# Side-chain replacements in a minibinder for TusB

The starting design is a 65-residue helical minibinder that lays its second and third helices against protein TusB from Alteromonadaceae. All structures here are modeled, so every effect on binding is a prediction.

Target sequence: MILHKLSHSPYSQKNFVSLLTRITDKDGILLTQDATYALSSTEYCQLLLKQTVNVYALEPDTIARGIQPVMSEIQLVDYAEFVTLALKYNNVISW

Starting design: SREKRIAKLRELMREAARNSGDPEEKEDYFNFILSLIVRLAREGNPKKAGEFMDQLERKARKYLN

Co-folded model of the target and the binder:
Amino acid sequence: MILHKLSHSPYSQKNFVSLLTRITDKDGILLTQDATYALSSTEYCQLLLKQTVNVYALEPDTIARGIQPVMSEIQLVDYAEFVTLALKYNNVISW
Amino acid sequence: SREKRIAKLRELMREAARNSGDPEEKEDYFNFILSLIVRLAREGNPKKAGEFMDQLERKARKYLN
Repeated sequence: MILHKLSHSPYSQKNFVSLLTRITDKDGILLTQDATYALSSTEYCQLLLKQTVNVYALEPDTIARGIQPVMSEIQLVDYAEFVTLALKYNNVISW
Repeated sequence: SREKRIAKLRELMREAARNSGDPEEKEDYFNFILSLIVRLAREGNPKKAGEFMDQLERKARKYLN
């Protein structure tokens, strides 16, 4: 079980879709920094949720960017919830 | 002191990582979590940070059996 921490915008990361194929349904996805821009796109949100139901986004990063999430299935987490989340998985991989 | 506790925890995590299937990856994982905990303590939630340190220690000790 791996928590995949994404930090780059899906609009600027050319290999974004191909990287998602590495994610199993037992893994988690955490959107941080510019990756939170995916939250404003139904298409990107659906691609993420297709890989796993365990999709999260860092709330401070989302708020800092003025993003209004389009899908409620993606859970916003604060820093304390982020620590809890990271401890739940066996590893964290940054992209 | 918090600095002494962190130093002891870092030694434990390093030993735990050596006992894992991928020591470099596991040490990176432990260090990443510790960095979040330190940030949480510094930003005014030292009680919660202490609780997370207990959890991190318990997780690392599972590799030392």

Binder helix 2 covers a largely nonpolar target helix, Y79 to L87, and reaches the following loop and strand. Helix 3 adds contacts through F52, Q55, L56 and K59. Each design is compared with its parent sequence, the best one so far.

## E to D at position 25, K to R at 26, L to K at 36

In helix 2, E25 touches target N91, K26 hydrogen-bonds to the target's N90 backbone, and L36 rests on target F82 and V83. Once these replacements are made, the binder is predicted to grip about as tightly as the parent sequence, which stays.

D25 hydrogen-bonds to N91, R26 keeps the backbone bond, and K36 lies against target Y79 and F82. Lysine's long carbon chain may stand in for leucine.

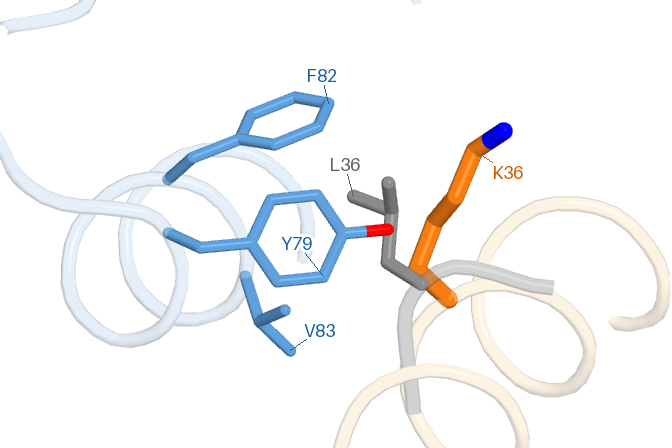
L to K at position 36, with the old side chain gray, the new one orange, and target Y79, F82 and V83 blue. These views use one predicted model apiece and draw its polar contacts as dashes; some don't hold up in repeat predictions, and the text doesn't count them.

## F to L at position 32

F32, in helix 2, contacts target K5, F82 and V92. Leucine here is predicted to be strongly beneficial for binding, and this design becomes the parent sequence.

L32 keeps F82 and V92 but leaves K5, while binder L40 gains target Y79. A smaller nonpolar side chain may let the helix settle better.

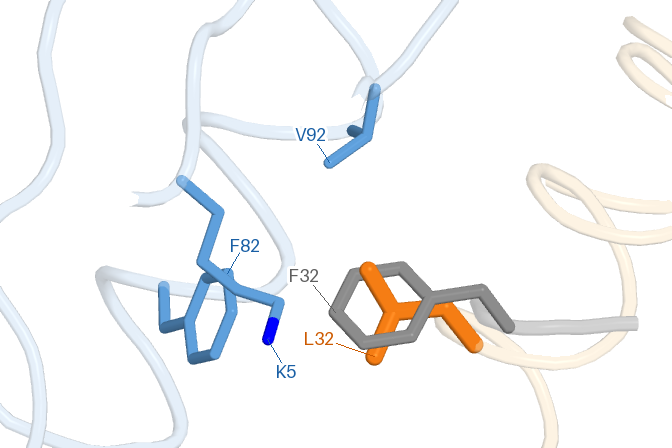
F to L at position 32, with target K5, F82 and V92.

## L to A at position 36, F to W at 52, Q to L at 55

L36 now touches target Y79, F82 and V83. In helix 3, F52 meets target A80 and V83, and Q55 meets L87. With these replacements, the binder is expected to bind far less tightly, so they are dropped.

W52 and L55 keep the same partners, but A36 reaches only F82. Shortening position 36 is a plausible cause, though it is not tested alone.

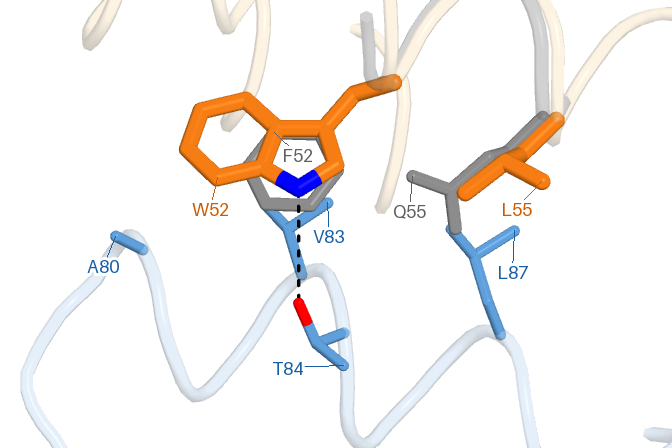
F to W at position 52 and Q to L at 55, with target A80, V83, T84 and L87.

## E to H at position 25, I to V at 37, F to W at 52

E25 touches target N91 and I93, I37 in helix 2 touches V83, and F52 covers A80 and V83. After these replacements, the modeled grip is about the same, and the parent sequence stands.

H25 keeps only I93, V37 keeps V83, and W52 adds target L87 and a hydrogen bond to T84. Tryptophan seems to fit here, which points to positions 36 or 55 for the previous loss.

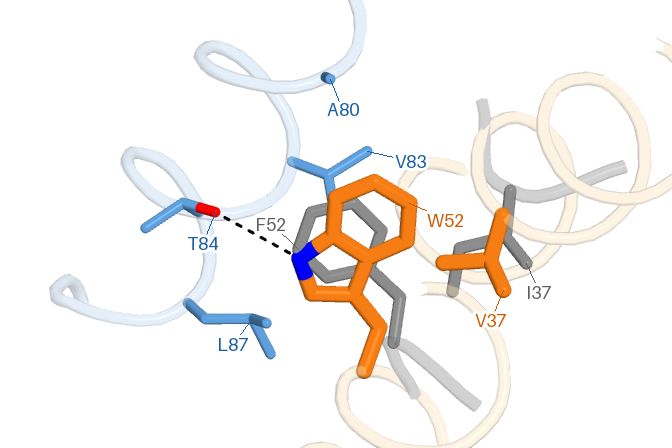
F to W at position 52 and I to V at 37, with target A80, V83, T84 and L87.

## K to N at position 26, Y to D at 29, Q to W at 55

K26 hydrogen-bonds to target N90 and N91, and Q55 touches target L87. Y29, in helix 2, lies along the target's loop and strand, bonding to the backbone of A86 and Y89. These replacements are predicted to be severely detrimental to binding and are discarded.

The binder cannot be placed reliably, so its new contacts are unknown. Losing the tyrosine's ring and hydroxyl may matter most, but any of the three could contribute.

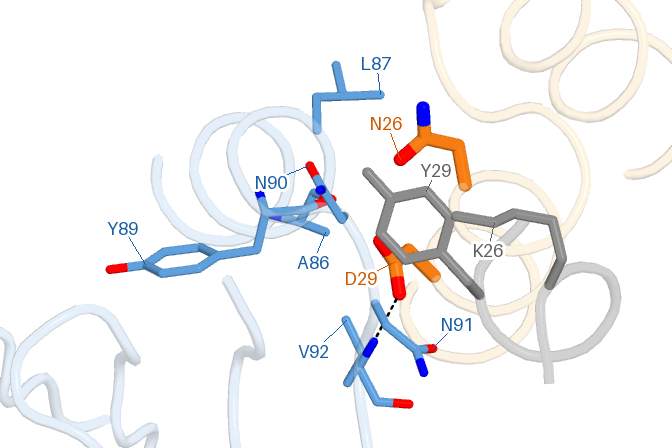
Y to D at position 29 and K to N at 26, with target A86, L87 and Y89 through V92.

## A to I at position 60

A60, in helix 3, makes no lasting target contact. With isoleucine, the binder is expected to bind about as tightly, and alanine stays. The larger side chain finds no partner either.

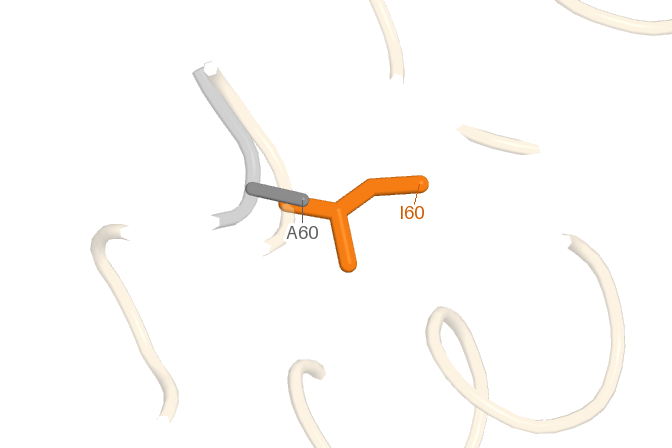
A to I at position 60, with no target residue nearby.

## K to R at position 8

K8 sits in helix 1, off the interface. Once it becomes arginine, the predicted grip roughly matches that of the parent sequence, which is retained. R8 preserves the charge and also stays clear of the target.

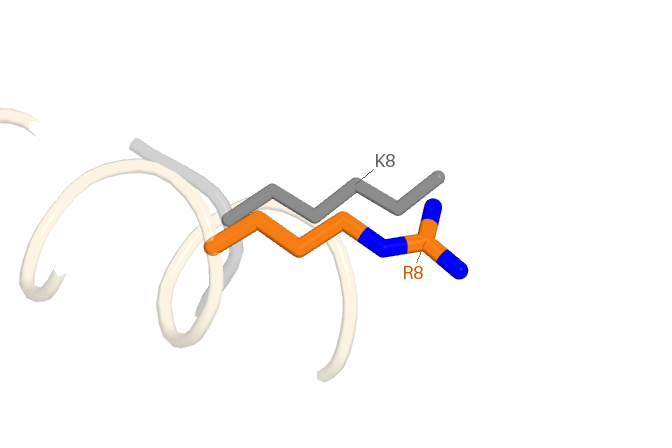
K to R at position 8, with no target residue close enough to draw.

## N to R at position 19, E to Q at 25, N to M at 45

N19 in helix 1 and N45 in a loop lack steady target contacts, while E25 touches target N91 and I93. Together, the replacements are predicted to benefit binding, and all three enter the parent sequence.

Q25 rests against N91 and hydrogen-bonds to it, while R19 and M45 remain off the interface. Glutamine's amide can both donate and accept hydrogen bonds, which may suit asparagine, but its share of the gain is not isolated.

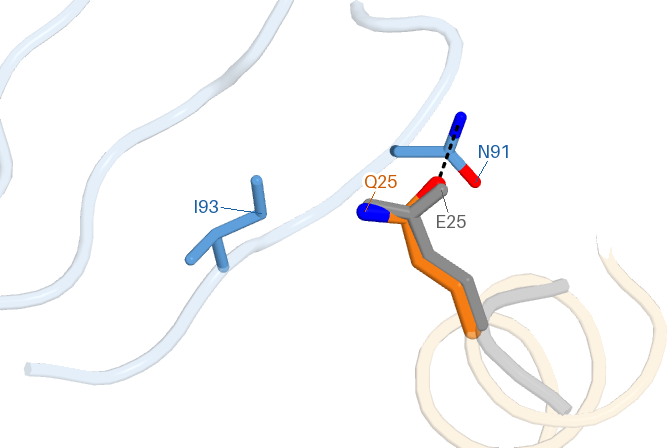
E to Q at position 25, with target N91 and I93.

## I to M at position 33

I33, in helix 2, sits against target A86 and L87. With methionine, the binder is expected to bind much less tightly, so isoleucine stays.

M33 additionally reaches target V83, but binder Y29 loses packing against target A86 and Y89, and binder L32 loses F82. The longer, unbranched chain probably disturbs its neighbors.

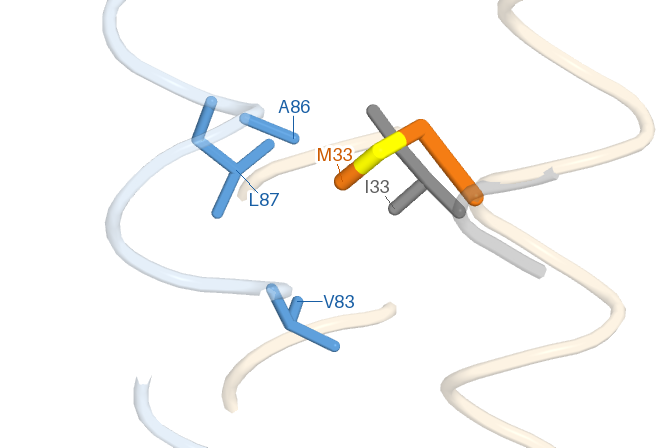
I to M at position 33, with target V83, A86 and L87.

## R to H at position 5, M to I at 13, N to Q at 65

Binder R5 and M13 in helix 1 and the terminal N65 have no stable target partners. Once they are replaced, the computed grip is about unchanged, and the parent sequence remains. The new residues make no steady contacts either.

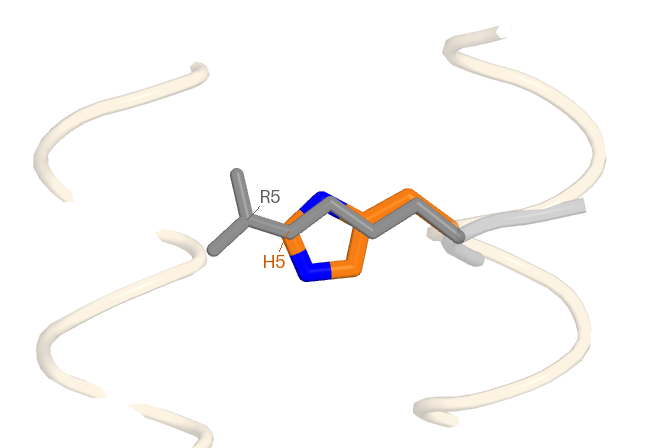
R to H at position 5, with no target residue nearby.

## I to V at position 6, S to G at 35, G to D at 50

I6, S35 and G50, one in each binder helix, do not engage the target. Their replacement is predicted to be neutral for binding and is not kept. The new residues remain unengaged, and a new hydrogen bond from binder R39 to target Y79 brings no evident gain.

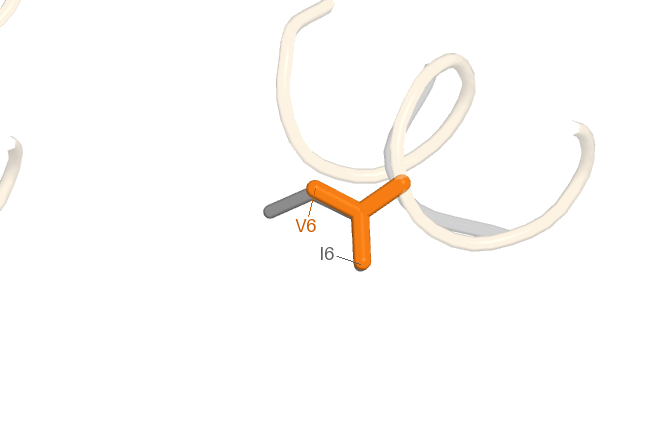
I to V at position 6, with no target residue in range.

## Q to E at position 25, I to V at 33, F to L at 52

Q25 bonds to target N91, I33 touches target A86 and L87, and F52 covers target A80 and V83. With these replacements, the binder is expected to bind far less tightly, and the design is set aside.

E25 only grazes target N91 and I93, V33 loses A86, and L52 loses A80. Two smaller side chains may leave the target helix poorly covered, though the lost bond could also count.

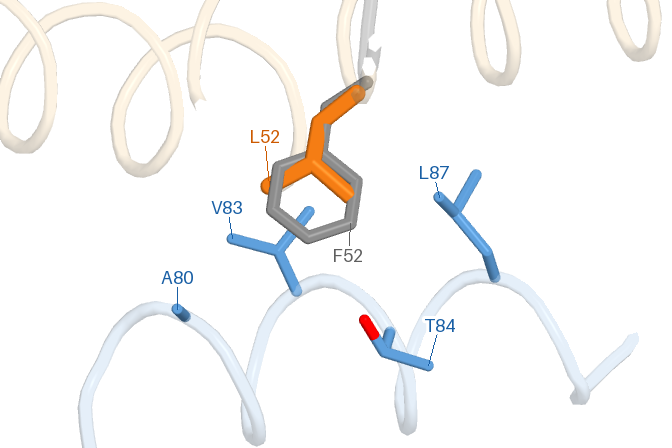
F to L at position 52, with target A80, V83, T84 and L87.

## I to Y at position 37, F to I at 52, L to M at 56

I37 and F52 share target V83, F52 also covers A80, and L56 in helix 3 brushes L87. Once these replacements are made, the binder is predicted to grip much more loosely than the parent sequence, which stays.

Y37 hardly reaches V83, I52 loses A80, and M56 still only brushes L87. A ring at 37 apparently cannot make up for one removed from 52, although the effects are not separated.

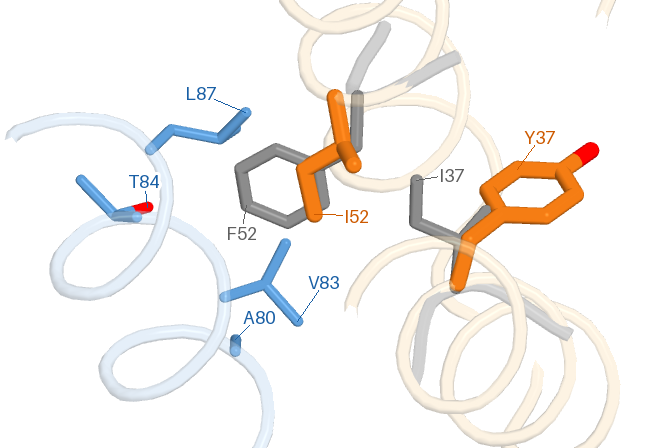
F to I at position 52 and I to Y at 37, with target A80, V83, T84 and L87.

## Q to E at position 25, Y to L at 29, L to V at 36

Q25 bonds to target N91, Y29 bonds to the target backbone, and L36 contacts target Y79, F82 and V83. This set is predicted to be highly detrimental to binding and is dropped.

V36 keeps its partners, but E25 loses its bond. L29 still touches target N90 through V92 but has no hydroxyl for A86 and Y89. The lost hydrogen bonds are a likely cause.

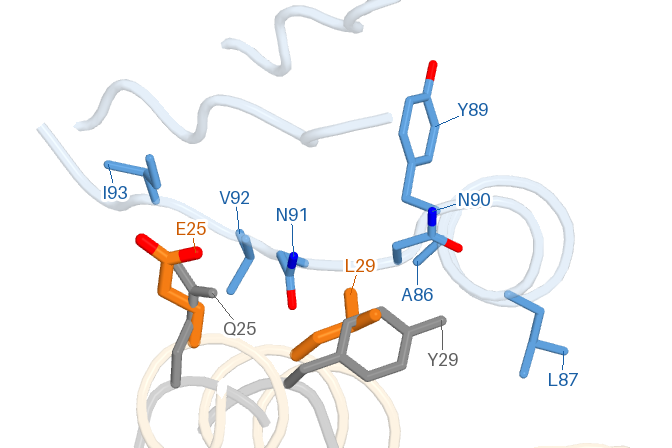
Y to L at position 29 and Q to E at 25, with target A86, L87 and Y89 through I93.

## I to V at position 6

I6, off the interface in helix 1, is now replaced alone. With valine, the binder is expected to bind about as tightly, and isoleucine stays. V6 has no steady partner, while binder R39 gains a bond to target Y79 and binder L32 loses target F82.

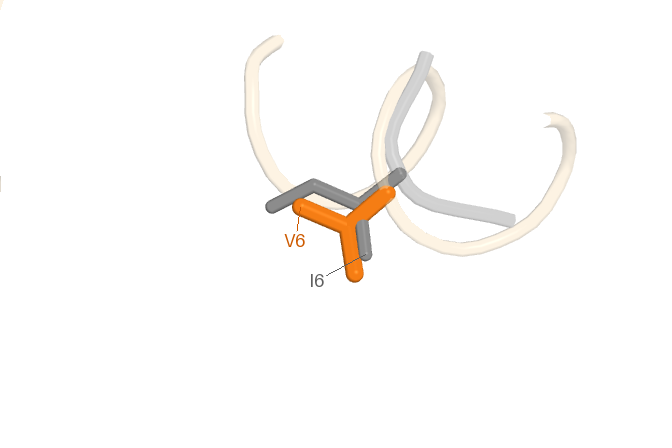
I to V at position 6, with no target residue nearby.

## I to S at position 33, R to L at 39, L to M at 56

I33 touches target A86 and L87, R39 in helix 2 leans on target Y79, and L56 grazes L87. After these replacements, the modeled grip is far looser, and none is kept.

The binder sits differently, with S33 and L39 out of steady contact and M56 against Y79. Putting small, polar serine on a nonpolar patch may help unseat it, as may removing the arginine.

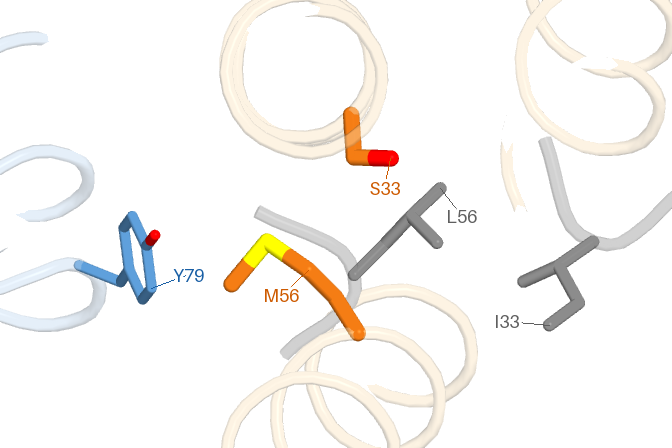
I to S at position 33 and L to M at 56, with target Y79 and the old binder laid onto the new pose.

## K to H at position 26

K26 hydrogen-bonds to the target's N90 backbone and to N91. Histidine here is predicted to be detrimental to binding, so lysine stays.

H26 makes neither bond and only skims N91. Binder Y29 and I37 also lose packing against target Y89 and V83, respectively. Histidine probably lacks the reach of lysine or arginine.

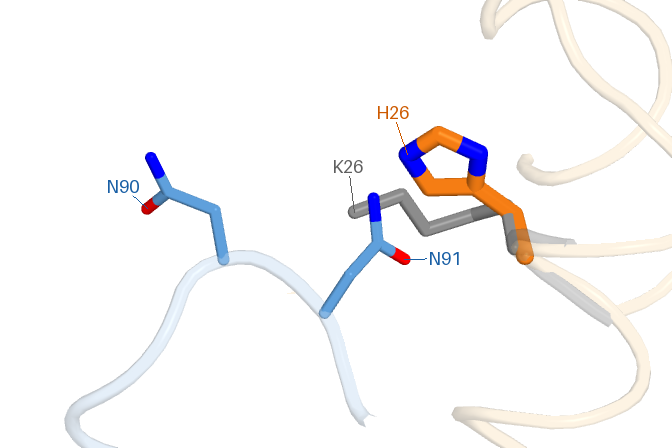
K to H at position 26, with target N90 and N91.

## N to Q at position 65

N65, at the binder's tail, has no lasting target contact. With glutamine, the binder is expected to bind about as tightly, and asparagine stays. The longer amide finds no partner either.

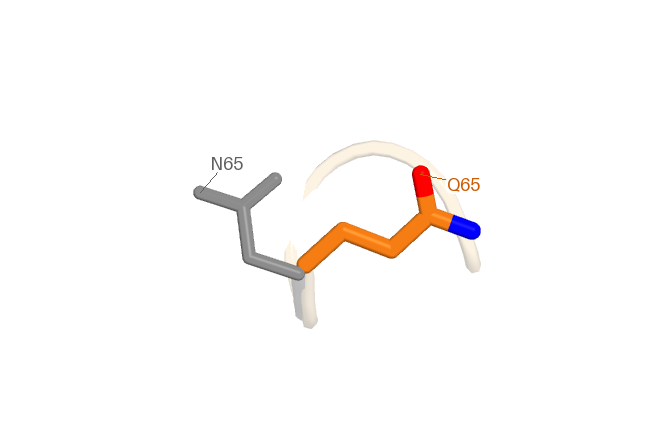
N to Q at position 65, with no target residue nearby.

## The best design and what the target wants

The best design carries F to L at position 32, N to R at 19, E to Q at 25 and N to M at 45. It is predicted to bind far better than the start, with a confidently modeled interface.

Its sequence: SREKRIAKLRELMREAARRSGDPEQKEDYFNLILSLIVRLAREGMPKKAGEFMDQLERKARKYLN

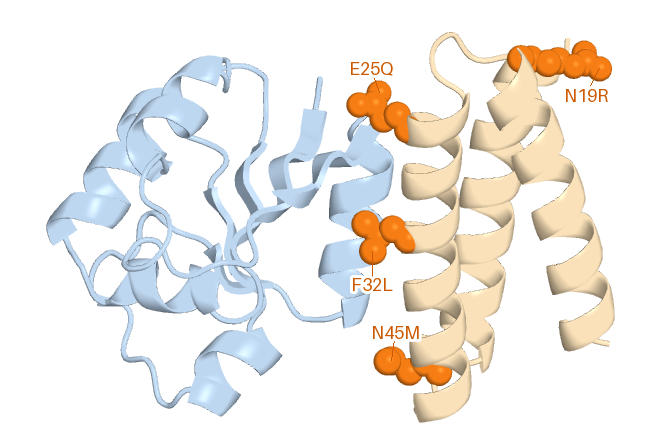
The whole complex, with the target pale blue, the binder pale orange, and side chains that differ from the start as orange spheres.

Against the target's nonpolar surface, the predictions favor closely fitted hydrophobic side chains: leucine over phenylalanine at binder position 32, and isoleucine over methionine at 33. Combined replacements suggest, less firmly, an aromatic ring at 52 and something longer than alanine at 36.

At the target's loop and strand, they favor hydrogen bonds from tyrosine at binder position 29, a long basic residue at 26 and possibly glutamine at 25. Binder K59 also bonds to the target backbone, though it is never varied.

The predictions argue against histidine at 26, and designs that shrink I33 or remove the ring at 29 or 52 all fare much worse. Replacements confined to positions off the interface make little predicted difference.